Scientist: The target is a GCN5-related N-acetyltransferase from Candidatus Contendobacter odensis: MNAEVVLTMKVKIKRLKEDRADLFFDLMATIYSDSDYMLIEPNEVQQGKTKIKEMVINLLKQANSTILVAELNGFLVGFVLAKGGEYNRNHHCAYLVIGIRKDYQGRGIGKQLLEAIDVWAQKTNITRLELTVAQDNQPARVLYEKSGYVEDGMRKKSLYISGYYKDEIYMSKIFT

The starting design is a 63-residue minibinder: MSDSEAIFLVFIRFLKKKGFKSVEELYRAFYSFKDLFGVLGFDVEVLERFFNRYIKEFEKKRR

Predicted starting complex, target first:
Amino acid sequence: MNAEVVLTMKVKIKRLKEDRADLFFDLMATIYSDSDYMLIEPNEVQQGKTKIKEMVINLLKQANSTILVAELNGFLVGFVLAKGGEYNRNHHCAYLVIGIRKDYQGRGIGKQLLEAIDVWAQKTNITRLELTVAQDNQPARVLYEKSGYVEDGMRKKSLYISGYYKDEIYMSKIFT
Amino acid sequence: MSDSEAIFLVFIRFLKKKGFKSVEELYRAFYSFKDLFGVLGFDVEVLERFFNRYIKEFEKKRR
């Protein structure tokens, strides 16, 4: 029996350490600018950069929260952020945000990030992972369904885009 | 300036570097930014007010 050809791009998944908040900011800049964005910051954006790094560090100090990053050849190419609930009644839940650089999408990195956050959730007091995805984002919906997420409901008209309302889908994954 | 305004300026810098192709792209970029910064703990209602003001000025310049 011949081995099946592996088409996924393998990355290293690491917990973002607090002293590397600068690298996470650079990853954000790359994802949101769709470029190898090198920030030579005017004074007016330094306050925002400093505040963003502060909030990242504060999240990383929370026991029920984390950021995992995907590294390829020394560069960060994607992340998954898990923000745990703030109260005793929901501290077992974490909300996810996932971002991957455009040039690295569709290569199995999202699946690897979701597998790593599952391991993290099982090692902590997190038994419910949840997220929201735009109804028309079919690639993301397929990824989440294949990763064991189920739809919990539709948030109708939760997005307003250029004169039109769009729907979002709540999805969750439960560990027993 | 307020922390919310400072954060919004970072977002605008990212968008200017990327370039704008349509108003739809602006809204989608903003909603992705808002989702991330909402979970980080920013006041997303204030960010949305800054964006609504920005989009109005953007549309006026295109006249």

Where does it sit?

Colleague: Its first two helices cover a hydrophobic target surface including Phe25, Met28, Ile52, Phe79 and Val97, with polar residues around the rim. All structures and outcomes here are computed predictions, not measurements. Replaced residues are the binder's, and the partners they touch are the target's.

Scientist: Asp3 forms a salt bridge with Lys51, and Ala6 touches Gln47. What happens to binding with asparagine in place of Asp3 and leucine in place of Ala6?

Colleague: It likely goes down. Asn3 still touches Lys51 without the charge pairing, and Leu6 adds Glu44. Either replacement could be responsible.

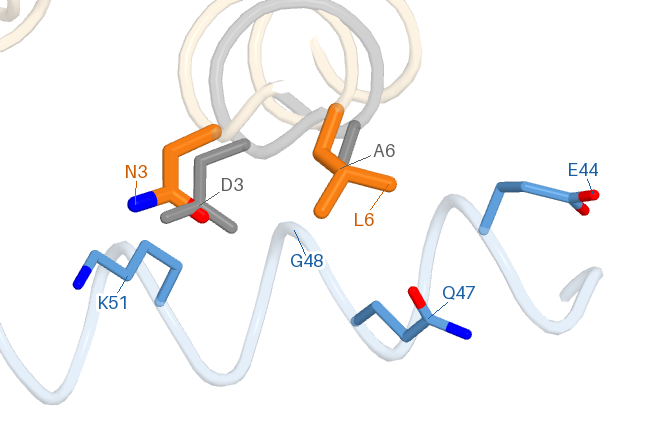
Asn3 and Leu6 near target Glu44, Gln47 and Lys51, with old side chains gray, new ones orange and target residues blue. Only one of the repeated predictions is pictured each time, with dashes for its possible hydrogen bonds; the text goes by what most predictions agree on, which may be fewer bonds.

Scientist: Leu40 rests against Met55 and Val56. Does alanine in its place give better affinity than the baseline, our best design so far?

Colleague: No, far poorer predicted affinity. No reliable pose emerges, but alanine is presumably too short to cover that hydrophobic patch.

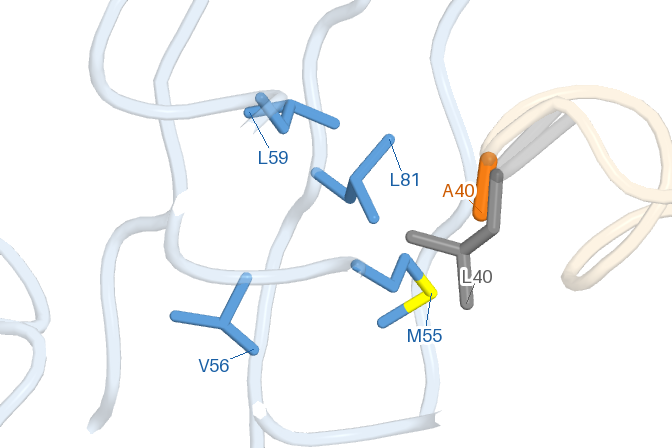
Alanine in place of Leu40, with target Met55, Val56 and Leu81.

Scientist: Tyr31 lies along Leu159, Tyr160 and Ile161, while Val39 meets Leu81, Lys83, Tyr95 and Val97. How do arginine in place of Tyr31 and alanine in place of Val39 change affinity?

Colleague: They are predicted to raise it, and both enter the baseline. Arg31 keeps Leu159 and trades a hydrogen bond to Tyr160's backbone for a salt bridge with Glu168. Ala39 only grazes its neighbors. Charge pairing, reduced crowding or both may help.

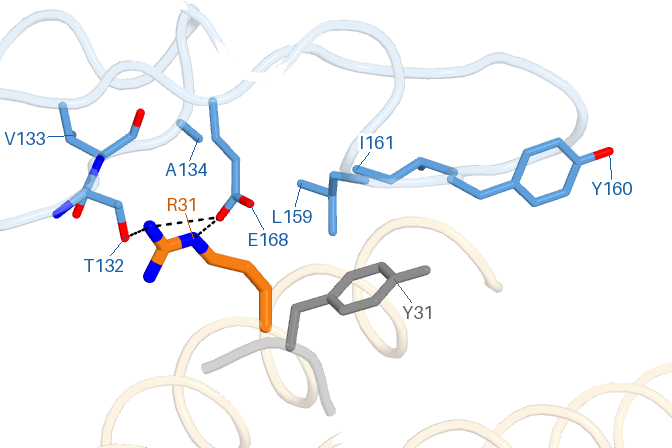
Arginine in place of Tyr31, with target Leu159, Tyr160 and Glu168.

Scientist: Ala6 touches Gln47, and Ser32 bonds through its backbone to target Tyr32. What happens with leucine in place of Ala6 and histidine in place of Ser32?

Colleague: Predicted binding stays put, so neither is kept. Leu6 again reaches Glu44. His32 touches Phe79 and Val97 and hydrogen-bonds to Tyr32 and Ile98's backbone. The replacements may be neutral or may cancel.

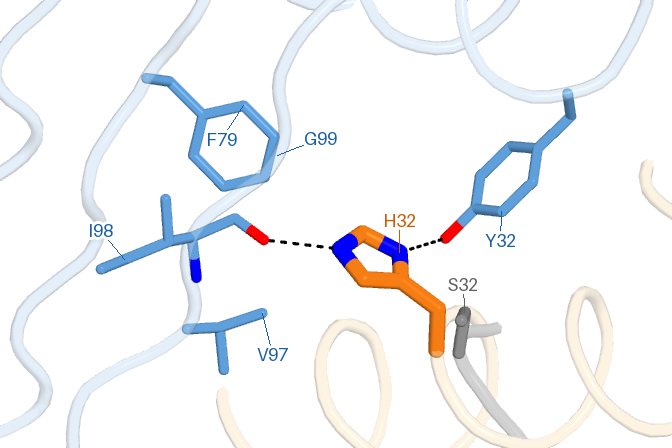
Histidine in place of Ser32, with target Tyr32, Phe79, Val97 and Ile98.

Scientist: Val23 and Glu24 brush Ser162, and Glu24 also Ile161. Do phenylalanine in place of Val23 and aspartate in place of Glu24 give better affinity?

Colleague: No, about equal computed affinity, and the baseline stands. Phe23 leans on Ser162. Asp24 pairs with Lys166 but approaches Asp136, so repulsion may offset attraction.

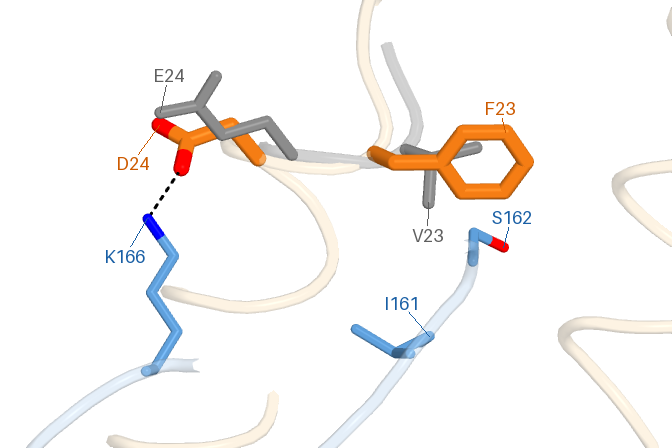
The Phe23 and Asp24 replacements, with target Ile161, Ser162 and Lys166.

Scientist: How does leucine in place of Ala6, beside Gln47, change affinity on its own?

Colleague: It is expected to lower it. Leu6 gains Glu44, but binder Met1, Ile7 and Phe14 lose contacts, suggesting that the bulk shifts the first helix. His32 may therefore have been compensating earlier.

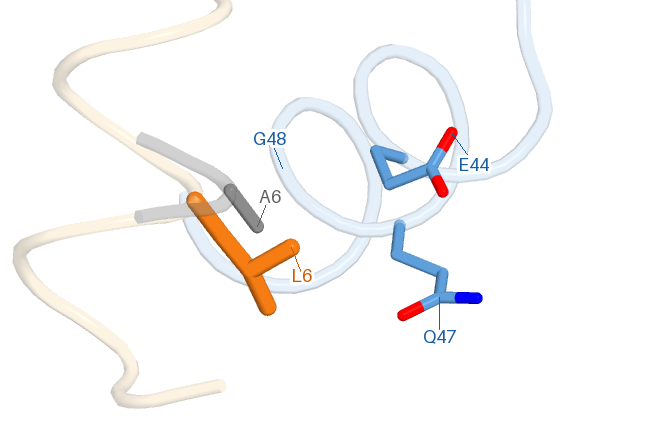
Leucine in place of Ala6, with target Glu44, Gln47 and Gly48.

Scientist: Asp35 hydrogen-bonds to Tyr95, and Leu36 nestles among Met28, Tyr32, Phe79 and Val97. What happens with serine in place of Asp35 and histidine in place of Leu36?

Colleague: Modelled binding drops sharply. Ser35 loses the Tyr95 bond, while His36 bonds to Tyr32 but leaves Met28. The lost bond and a polar ring in a greasy pocket could both be costly.

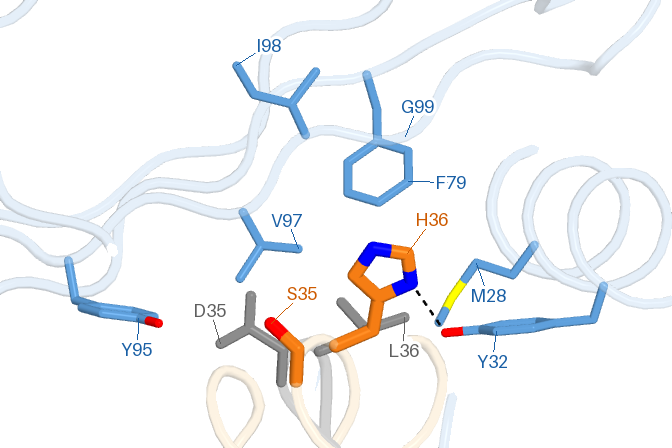
The Ser35 and His36 replacements, with target Met28, Tyr32 and Tyr95.

Scientist: Ala39 skims Leu81, Lys83, Tyr95 and Val97. Does glutamine in its place give better affinity?

Colleague: No, poorer predicted affinity, despite firmer contact with Lys83, Tyr95 and Val97. Perhaps its amide sheds water without finding a hydrogen-bond partner.

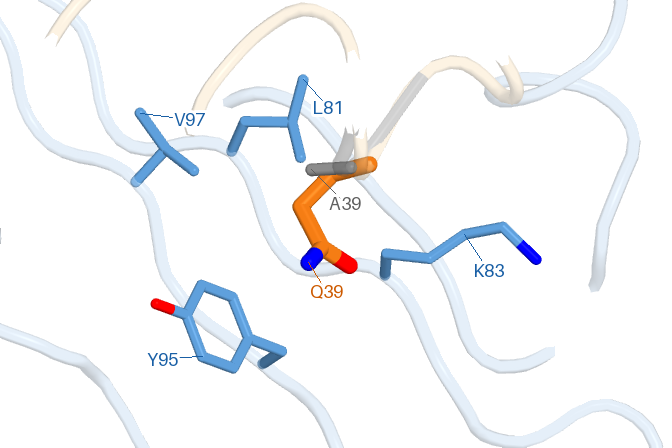
Glutamine in place of Ala39, with target Lys83, Tyr95 and Val97.

Scientist: How does tyrosine in place of Leu36, among Met28, Tyr32, Phe79 and Val97, change affinity?

Colleague: It lowers computed affinity greatly. Tyr36 reaches Phe24 and Leu81 but loses Tyr32, and binder Lys18 loses its salt bridge to Asp34. The pocket may not tolerate the larger ring or its hydroxyl.

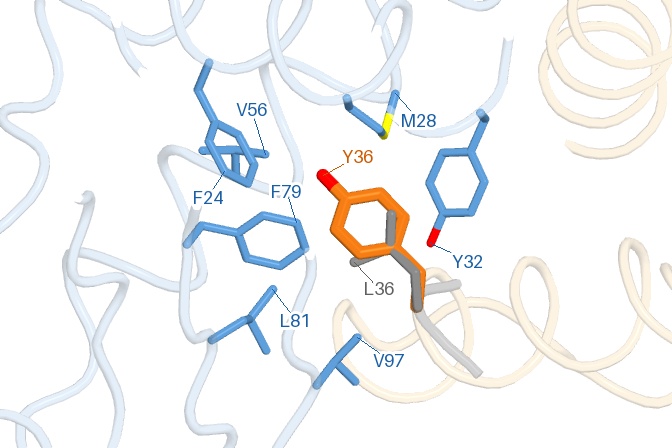
Tyrosine in place of Leu36, with target Phe24, Met28, Phe79 and Leu81.

Scientist: Tyr27 touches Leu159 and Ile161, and Asp35 bonds to Tyr95. What happens with glutamate in place of Tyr27 and glutamine in place of Asp35?

Colleague: Binding is predicted to stay put, leaving the baseline unchanged. Glu27 hydrogen-bonds to Ser162 and Gln35 to Thr132, possibly just making up for the contacts they give up.

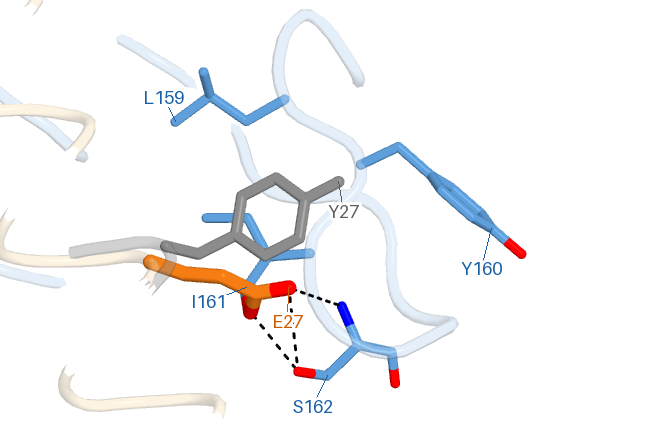
Glutamate in place of Tyr27, with target Leu159, Ile161 and Ser162.

Scientist: Arg31 touches Leu159 and pairs with Glu168, while Lys34 has no lasting partner. Do glutamine in place of Arg31 and glutamate in place of Lys34 give better affinity?

Colleague: No, about equal modelled affinity, so neither stays. Glu34 remains free, and Gln31 hydrogen-bonds to Glu168, suggesting that a salt bridge there is not essential.

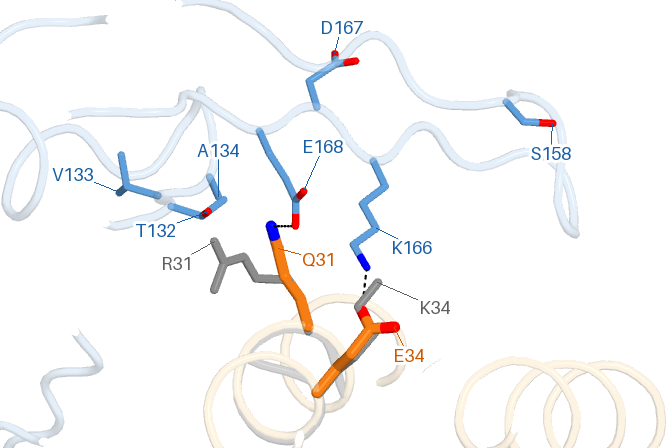
The Gln31 and Glu34 replacements, with target Thr132 and Glu168.

Scientist: Val10 sits against Phe25, Gly48 and Ile52, and Leu36 fills the pocket by Phe79. How do asparagine in place of Val10 and arginine in place of Leu36 change affinity?

Colleague: They are predicted to lower it drastically, and the variant cannot be placed reliably. Burying an amide and a charge against hydrophobic surfaces is a plausible cause, though their effects cannot be separated.

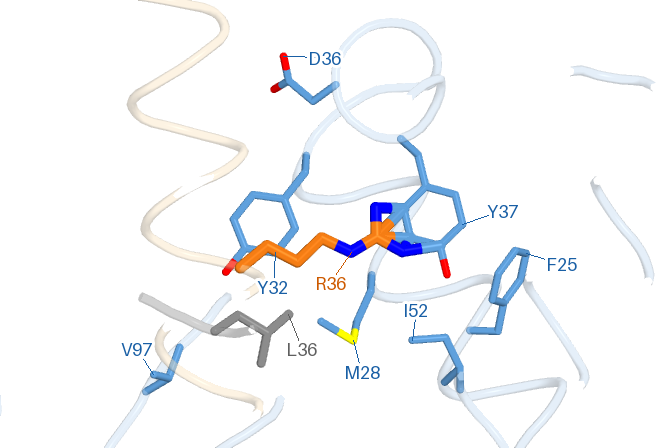
Arginine in place of Leu36, with target Met28, Tyr32 and Val97.

Scientist: Tyr27 touches Leu159 and Ile161, and Ser32 meets target Tyr32. What happens with glutamate in place of Tyr27 and histidine in place of Ser32?

Colleague: Predicted binding goes up, and both join the baseline. Glu27 keeps only Ile161. His32 again bonds to Tyr32 and Ile98's backbone, and binder Phe33 now engages Tyr32. Histidine's ring may suit this partly polar, partly aromatic spot, but the gain belongs to the pair.

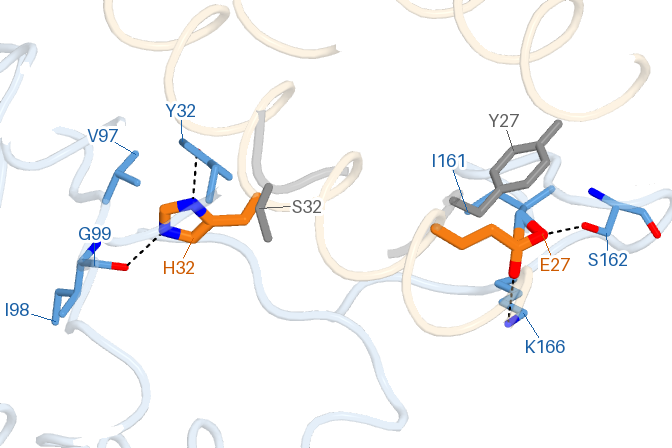
The Glu27 and His32 replacements, with target Tyr32, Ile98 and Ile161.

Scientist: Lys17 touches target Ser33, and Phe33 rests on Tyr32. Do arginine in place of Lys17 and tyrosine in place of Phe33 give better affinity?

Colleague: No, much poorer expected affinity. Arg17 makes only glancing contacts. Tyr33 bonds to Met28's backbone, but target Tyr32 loses its contact with binder Phe14 and its hydrogen bond with binder His32. Disturbing that cluster may explain the drop.

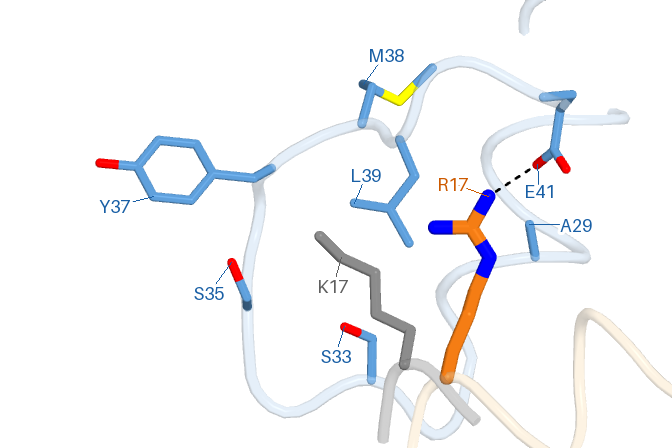
Arginine in place of Lys17, with target Ala29, Ser33 and Tyr37.

Scientist: Leu36 now touches Met28, Phe79 and Val97, while Glu48, on the third helix, has no regular partner. How do tyrosine in place of Leu36 and methionine in place of Glu48 change affinity?

Colleague: They lower predicted affinity steeply. Met48 finds Leu159 and Tyr160, and Tyr36 adds Phe24 and Leu81, but binder Asp35 loses Tyr95. Tyrosine is the likelier cause, given its effect alone.

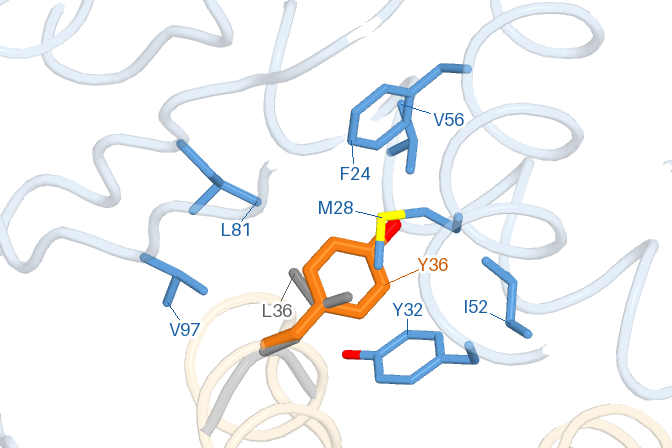
Tyrosine in place of Leu36, with target Phe24, Leu81 and Val97.

Scientist: Phe37 lies against Met28 and Ile52. What happens with methionine in its place?

Colleague: Computed binding goes up, and this variant becomes the baseline. Met37 keeps only Ile52, while binder Ile7 regains Ile52 and binder Leu36 reaches Phe24. A flexible hydrophobic chain may let its neighbors settle better.

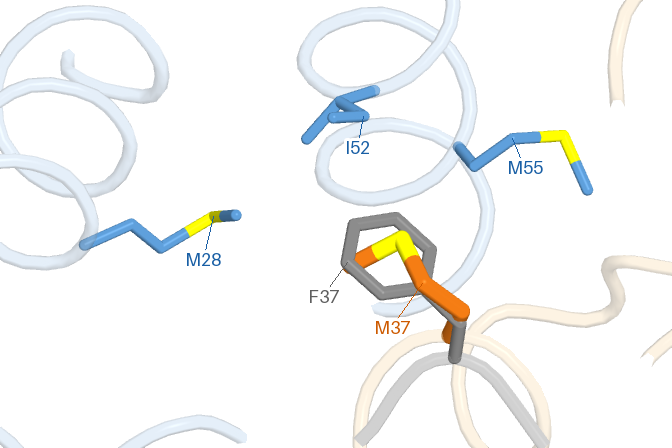
Methionine in place of Phe37, with target Met28, Ile52 and Met55.

Scientist: Which design is best overall?

Colleague: The one carrying Glu27, Arg31, His32, Met37 and Ala39, predicted to bind far better than the start, with a confidently modelled interface: MSDSEAIFLVFIRFLKKKGFKSVEELERAFRHFKDLMGALGFDVEVLERFFNRYIKEFEKKRR

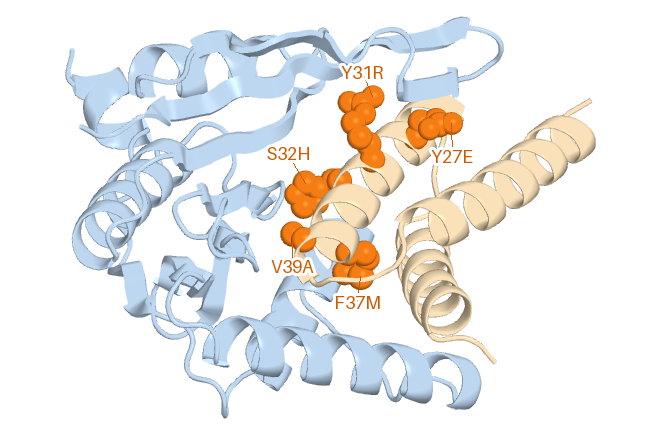
The final complex, target pale blue and binder pale orange, with side chains that differ from the start as orange spheres.

Scientist: So what does this target want from a binder?

Colleague: The predictions favor a hydrophobic center built from binder Val10, Phe14, Leu36 and Leu40, with flexible methionine at 37. Around it, they favor His32 bonding to Tyr32 and Ile98's backbone, and retain salt bridges from Asp3 to Lys51 and Lys18 to Asp34. Binder positions 27, 31 and 35 seem to accept more than one polar side chain, while alanine beats leucine at 6 and glutamine at 39. They argue against shortening Leu40, combining Arg17 with Tyr33, or putting polar or aromatic side chains at 36, even when that adds contacts.